Designing a nanobody against a PDZ domain-containing protein

A largely helical site that mixes hydrophobic side chains with acids and amides poses a double problem: a binder must cover the oily patches while leaving the polar groups with hydrogen-bond partners. The site here belongs to a PDZ domain-containing protein from the Terrabacteria group. All structures and effects on binding are a prediction model's guesses, presumably reasonable but not measured.

Target sequence: MTSTLLTDRPGFTPMIARLVGMMTYTRETTLEAVQGWTPEELDLIPDGHANSAGMLLAHMAAVERIYQLISDGHPDPDSALEAHHWPGLNLGQQGRAEVRGRPLRHYLEELARVRAGTLELLAARDDAWLDEPLPFWGGTGNRHFMWFHVFEDEINHRGQLRLLRRHQPGLQGLGLTGAWLEPLADGRGVRCRMVHEGSPAEQAGLRGGDEIVAIDGVDVQAAYFHELRLGAAPGVSSTFTVRRDDGTQDVTVTRVARPG

Starting nanobody: EVQLLESGGGEVQPGGSLRLSCAASGFTVSSAPMSWYRQAPGKQREWVSVIYPDGKTSYAESVKGRFTISRDNAKNTLYLQMSSLRAEDTAVYYCARRGGFLSRDGENSWGQGTLVTVKP

Co-folded model of the target and the binder:
Amino acid sequence: MTSTLLTDRPGFTPMIARLVGMMTYTRETTLEAVQGWTPEELDLIPDGHANSAGMLLAHMAAVERIYQLISDGHPDPDSALEAHHWPGLNLGQQGRAEVRGRPLRHYLEELARVRAGTLELLAARDDAWLDEPLPFWGGTGNRHFMWFHVFEDEINHRGQLRLLRRHQPGLQGLGLTGAWLEPLADGRGVRCRMVHEGSPAEQAGLRGGDEIVAIDGVDVQAAYFHELRLGAAPGVSSTFTVRRDDGTQDVTVTRVARPG
Amino acid sequence: EVQLLESGGGEVQPGGSLRLSCAASGFTVSSAPMSWYRQAPGKQREWVSVIYPDGKTSYAESVKGRFTISRDNAKNTLYLQMSSLRAEDTAVYYCARRGGFLSRDGENSWGQGTLVTVKP
Repeated sequence: MTSTLLTDRPGFTPMIARLVGMMTYTRETTLEAVQGWTPEELDLIPDGHANSAGMLLAHMAAVERIYQLISDGHPDPDSALEAHHWPGLNLGQQGRAEVRGRPLRHYLEELARVRAGTLELLAARDDAWLDEPLPFWGGTGNRHFMWFHVFEDEINHRGQLRLLRRHQPGLQGLGLTGAWLEPLADGRGVRCRMVHEGSPAEQAGLRGGDEIVAIDGVDVQAAYFHELRLGAAPGVSSTFTVRRDDGTQDVTVTRVARPG
Repeated sequence: EVQLLESGGGEVQPGGSLRLSCAASGFTVSSAPMSWYRQAPGKQREWVSVIYPDGKTSYAESVKGRFTISRDNAKNTLYLQMSSLRAEDTAVYYCARRGGFLSRDGENSWGQGTLVTVKP
């Protein structure tokens, strides 16, 4: 679970640490919004929408990347931006033509790669650099505003992802296991953080602290947590292969309907 | 000052070919993505093709295999080679430079356009 404390972080000066905290929470809730989406779900552009979910994810990576270049003082950020970021950055007809047919892992890898560069850049700088006035948008701004704008843009688009989710038939009416699943340290793999008392997960023998190495026979240890399709309709079962002291065990959980 | 001047438009028979040129000044044509757009009467402006600083190209589905975007860095000029032209290709064609992300709106710079007419 992403912390709601905006405080000091090792490796960052105080104000940069708070920006990193805000960006981290924003990103976690962005990824939650698209958990386990298929390429077809990522490509859908419903009537009244201009951008698919895949386009919005590519856009977030491209915006963050170009602001690395801008905040680092590159004299010609447009020329330095890698060509593969332009369809996401531009959106519009070019984005719709070019950003399609890719699995969620593709977008998650790009977001993670760009974010690693952001964290490296921010760790090398301090709050004075962040707050230094400089020419920006025909006036005066600073890097503090630039990095706020990066996650401000992502928050706006996360709202659009949540609206797109309502157009995804396979994501409606999901059942409950009562297991709270979470990634391991690097955003990969699966651990059961806890099970709700009386839940199907508890009754099936899943426990808080269980490391899950496979789901329905598919190894998940190297998978990004958010690429995994963890939800399904009531009555549908999943078999979790858990690692315990005596080796692995299979735990089969059958989902129940949500209350109400 | 960024300037883009299109030329090479005209009338052509179906199945014919034309080459459009866009002379650029105020920037190096290889320093930003360069695109062609077109606008037919009564329709919205439509993206046609792009060439990126590293030379990679991309095309709208409606023109793939028939149009080729290129540039000549020594002449600072963008080109669109059009072949197998069809009536639906009739439009005013615009050259565009992607606007710098340092401006608030990131707006493209546009040329004046050159008319291509494919006769029925």

Residues are numbered sequentially along each chain, without an antibody numbering scheme. Each design adds substitutions to the incumbent, the best design so far, which at first is the starting nanobody.

1. What does P53A/L102I/S103A do? The design ranks lower than the incumbent. In the starting binder, Pro53 in CDR2 and Ser103 in CDR3 only graze the target, but Leu102 rests against target Ile70 and shares a backbone hydrogen bond with target Trp137. Isoleucine branches closer to the backbone and may disturb that arrangement, though the model cannot place this variant reliably.

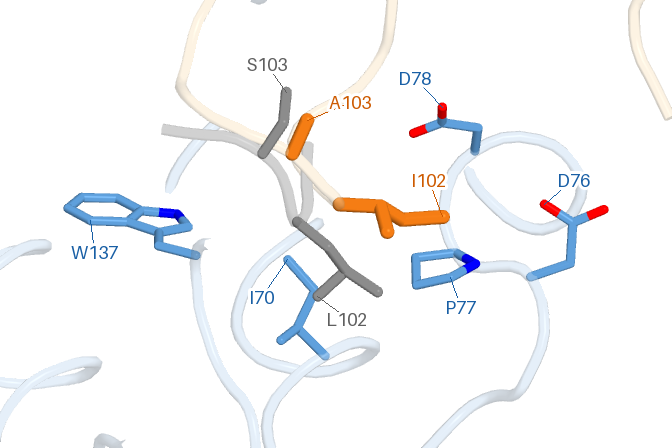
L102I/S103A near target Ile70, Pro77 and Trp137, with old side chains gray, new ones orange and target residues blue. The close-ups each come from a single predicted structure, whose polar contacts are dashed; only those that persist from model to model count as bonds in the text.

2. How do two prolines in CDR3, G99P/F101P, fare? They are predicted to destabilize the complex. Binder Gly99 brushes target Asp78, while Phe101 sits among target Ile66, Tyr67, Ile70 and Leu89. The new contacts are uncertain, but proline at 101 removes both an aromatic ring and a backbone NH, and two prolines may constrain the loop too much.

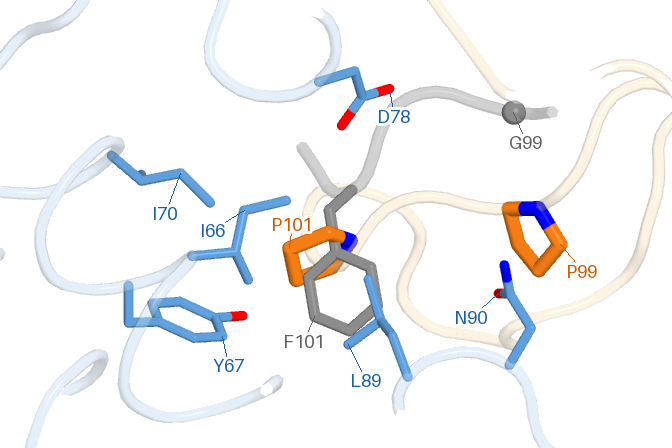
G99P/F101P with target Ile66, Tyr67, Ile70, Asp78 and Leu89.

3. What follows from S31R/R104I? The design ranks about level with the incumbent and is not kept. In CDR1, Ser31's backbone hydrogen bond to target Ser79 gives way to a salt bridge between Arg31 and target Asp76. Binder Arg104 lies against target Trp137, whereas Ile104 meets target Gly138, and framework Trp47 loses contact with target Ala97. Gains and losses may cancel.

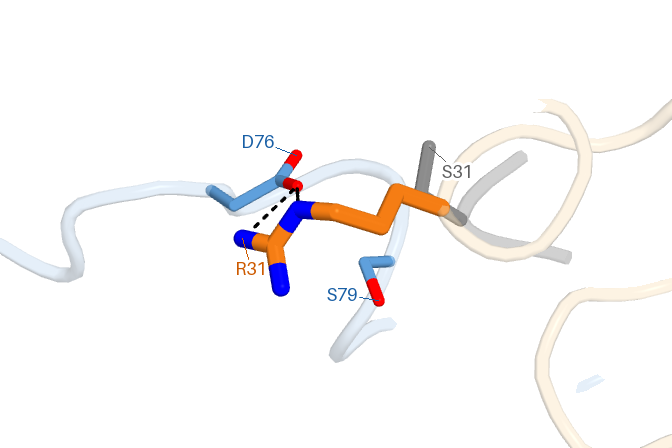
S31R beside target Asp76 and Ser79.

4. Where does Y52K/R98Q/G99S land? It scores below the incumbent. Binder Tyr52 and Arg98 both lean on target Trp86, and they hydrogen-bond to target Gln94 and Asn90, respectively. Lysine and glutamine lack such broad, flat groups for covering a tryptophan, and Ser99 may alter the loop. With no dependable structure for the variant, these remain inferences.

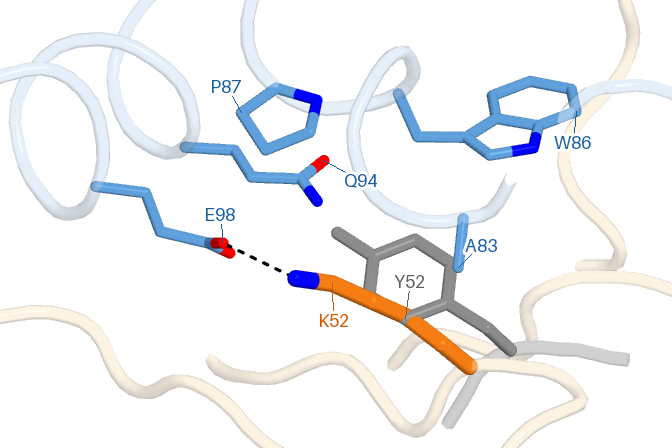
Y52K with target Ala83, Trp86, Gln94 and Glu98.

5. How does S30K/S31T/S58Y compare? By the model, it is less likely to bind. Binder Ser30 has no steady partner, Ser31 bonds through its backbone to target Ser79, and Ser58 in CDR2 hydrogen-bonds to target Glu98. Tyrosine may be too long to preserve that last bond, but the variant's placement is too uncertain to tell.

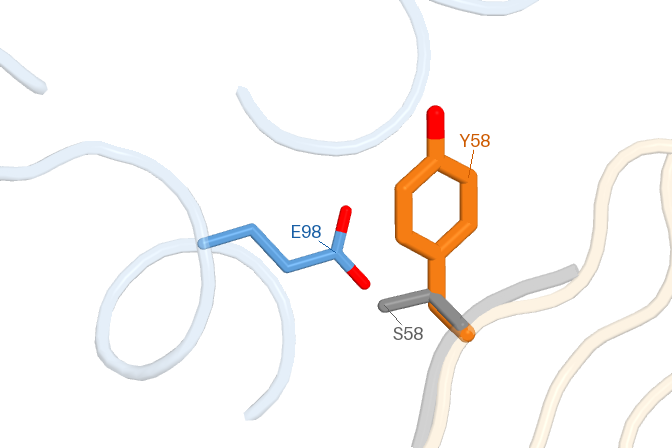
S58Y beside target Glu98.

6. What about three aromatic substitutions, S31Y/F101W/R104Y? The design ranks lower. Tryptophan may crowd the hydrophobic pocket that holds binder Phe101, while tyrosine replaces the flexible arginine lying along target Trp137. No trustworthy arrangement emerges to show which change matters.

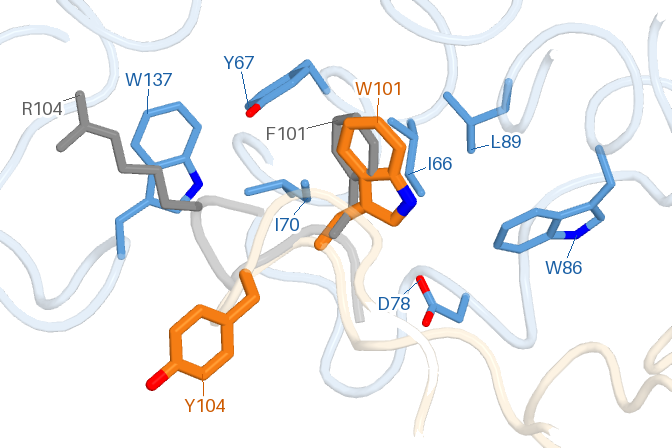
F101W/R104Y with target Ile66, Tyr67, Ile70, Leu89 and Trp137.

7. What is the effect of S31I/F101M? The pair is predicted to destabilize the complex, and its binding geometry is unresolved. Methionine is hydrophobic but lacks the rigid ring that binder Phe101 sets against target Tyr67 and its neighbours. Isoleucine could also disturb CDR1's backbone bond to target Ser79.

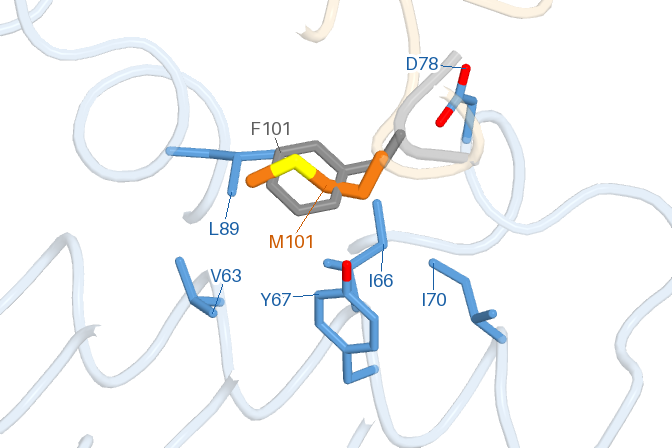
F101M among target Val63, Ile66, Tyr67, Ile70 and Leu89.

8. How does F101V/R104P rank? It falls below the incumbent, with no clear docking position. Valine has less reach than phenylalanine toward target Tyr67 and Leu89. Proline removes the long side chain beside target Trp137 and restricts the backbone, so the cost cannot be assigned to either substitution alone.

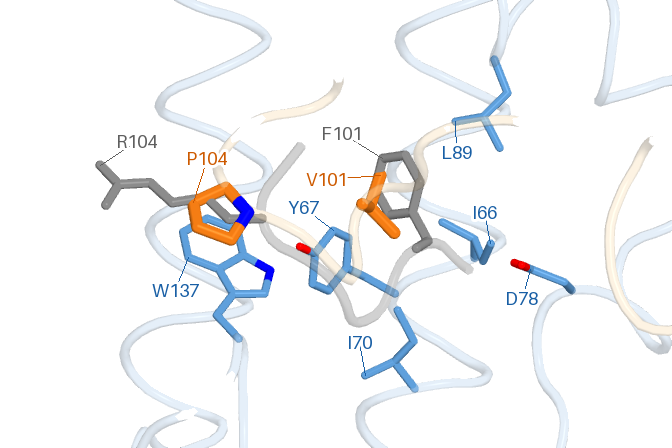
F101V/R104P with target Ile66, Tyr67, Leu89 and Trp137.

9. What comes of D54G/F101I/S103R? The model judges this design less likely to bind. Binder Asp54 and Ser103 only skim target Ala83 and Trp137, respectively, so Phe101 has the most contact to lose. Isoleucine may fit poorly in this loop, but there are no reliable new contacts to explain the result.

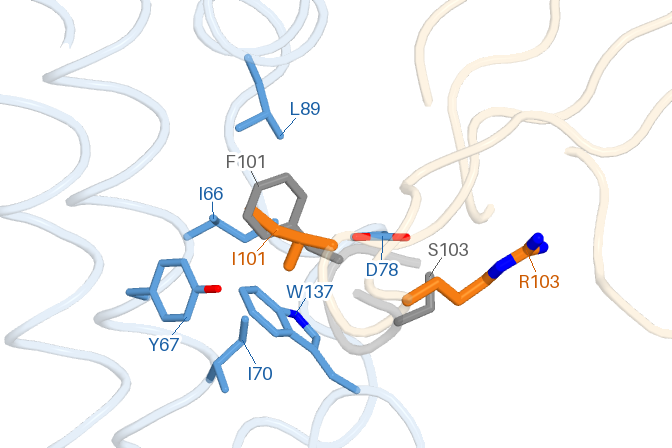
F101I/S103R with target Ile66, Ile70, Leu89 and Trp137.

10. What happens with R98E/G100S? The design scores above the starting nanobody and becomes the incumbent. Where binder Gly100 hardly reaches target Asp78, serine hydrogen-bonds to it and also contacts target Trp86. Binder Glu98 gives up arginine's contacts with target Trp86 and Asn90 for a hydrogen bond to target Gln94. Nearby in CDR3, Leu102 gains target Pro77, and Phe101 leaves target Ile66 and Ile70. A hydroxyl suits a carboxylate, so Ser100 plausibly helps, although it is not tested alone.

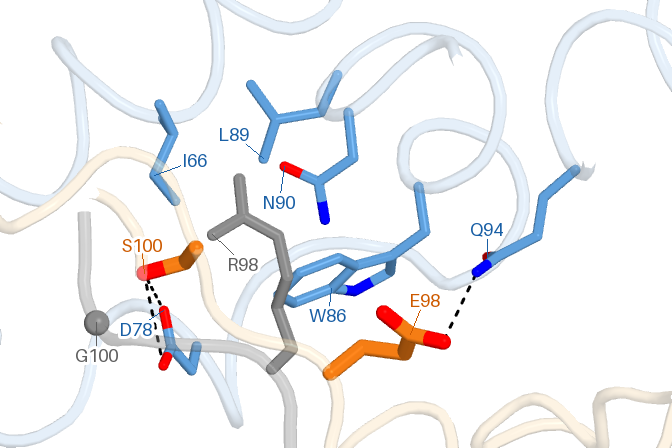
R98E/G100S with target Asp78, Trp86, Asn90 and Gln94.

11. What does G99P/F101V/R104K do to this incumbent? It is predicted to stabilize the complex, and all three substitutions carry forward. Binder Phe101 lies against target His59, Val63, Tyr67 and Leu89; Val101 instead nestles among target Ile66, Pro77, Asp78 and Trp86, with a backbone hydrogen bond to Asp78. Binder Lys104 keeps the contact with target Trp137. In exchange, the binder loses Gly99's backbone bond to target Asn90 and Ser100's contact with Trp86. G99P and F101V each appear in a lower-ranked design above, which suggests that their value depends on the surrounding loop.

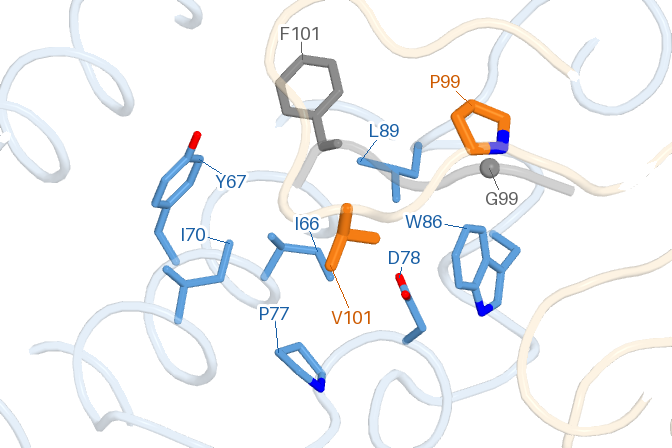
G99P/F101V with target Ile66, Pro77, Asp78 and Trp86.

12. How does S100G/V101W fare? It ranks far lower than the incumbent. Glycine forfeits binder Ser100's hydrogen bond to target Asp78. Binder Trp101 keeps the backbone bond to Asp78 and the contact with target Ile66, but trades valine's close fit against target Pro77, Asp78 and Trp86 for Val63 and Leu89. The missing hydroxyl, the added bulk or both may be responsible.

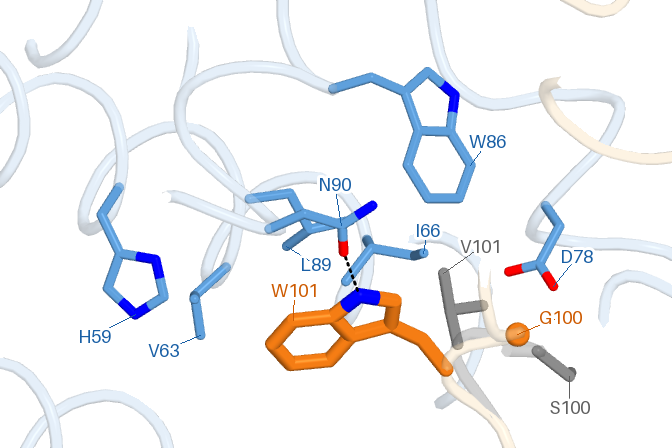
S100G/V101W with target Val63, Ile66, Asp78, Trp86 and Leu89.

13. What results from E98R/K104R? This design is more likely to bind, by the model, and becomes the incumbent. Binder Glu98 hydrogen-bonds to target Gln94; Arg98 instead lies against target Trp86 and Asn90 and hydrogen-bonds to the latter, while binder Tyr52 takes up Gln94. Lysine and arginine at binder position 104 both contact target Trp137, so position 98 is the likelier, though unproven, source of the gain.

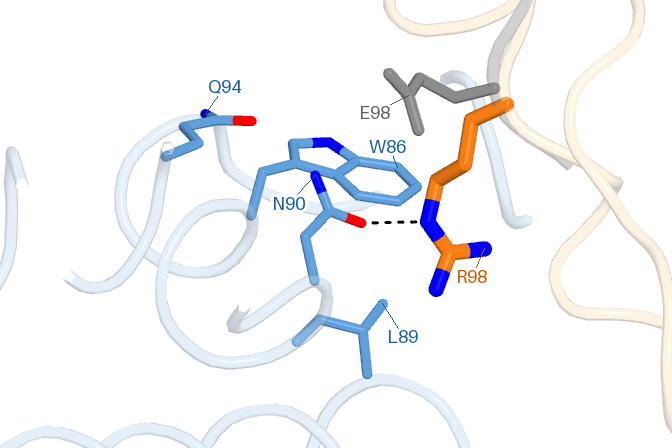
E98R with target Trp86, Leu89, Asn90 and Gln94.

14. Where does S58N/R98E land? It scores below the incumbent and is dropped. Binder Asn58 retains serine's hydrogen bond to target Glu98 and adds contact with it. The binder's own Glu98 still bonds to target Asn90 but loses arginine's snug fit against Trp86 and Asn90. That loss may explain the drop; if so, G100S presumably outweighs the cost of R98E in design 10.

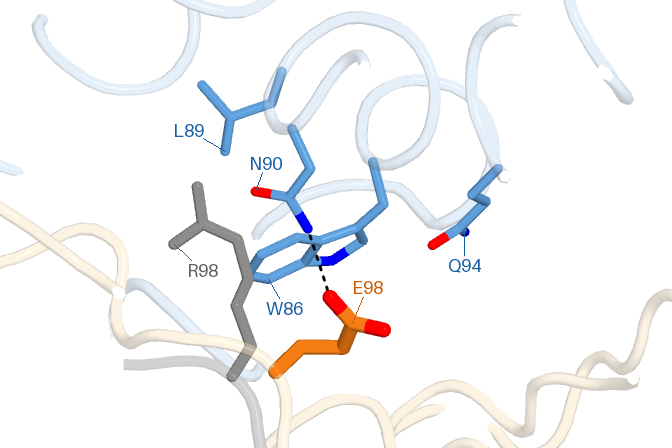
R98E with target Trp86, Leu89, Asn90 and Gln94.

The best overall is design 13, which differs from the start by G99P/G100S/F101V. It ranks far higher than the starting nanobody, and its interface is predicted with moderate confidence.

Final nanobody: EVQLLESGGGEVQPGGSLRLSCAASGFTVSSAPMSWYRQAPGKQREWVSVIYPDGKTSYAESVKGRFTISRDNAKNTLYLQMSSLRAEDTAVYYCARRPSVLSRDGENSWGQGTLVTVKP

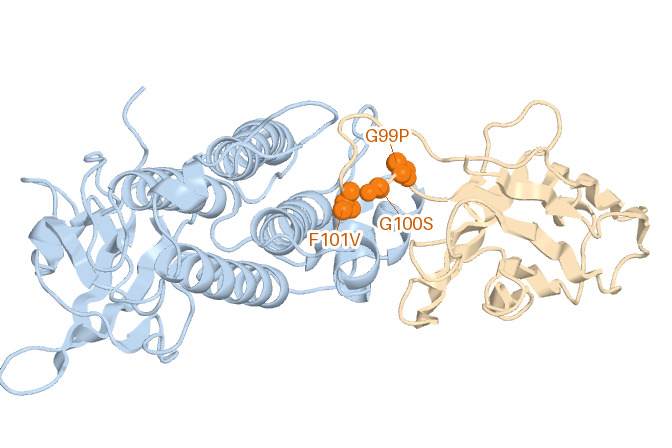
The whole final complex, with the target pale blue, the binder pale orange and the G99P/G100S/F101V side chains as orange spheres.

Against this target, the predictions favor a CDR3 that serves both the polar and the hydrophobic parts of the site. Following Pro99, that means a small hydrogen-bond donor at 100 for target Asp78 and a compact hydrophobic residue at 101 among target Ile66, Pro77 and Trp86. Leucine at 102 covers target Ile70 and Pro77. On either side, the model prefers arginine at 98 for target Trp86 and Asn90, and accepts a long basic side chain at 104 along target Trp137.

Outside CDR3, the favored design keeps Pro33 and aromatic Tyr52 against target Trp86, a small polar residue at 58 for target Glu98, and framework Arg45 and Trp47 at target Gln93. The predictions discourage tryptophan at binder position 101, proline at 101 or 104, lysine at 52, tyrosine at 58 and loss of the hydroxyl at 100. Every substitution here comes with others, so these preferences apply most safely to combinations, especially within CDR3.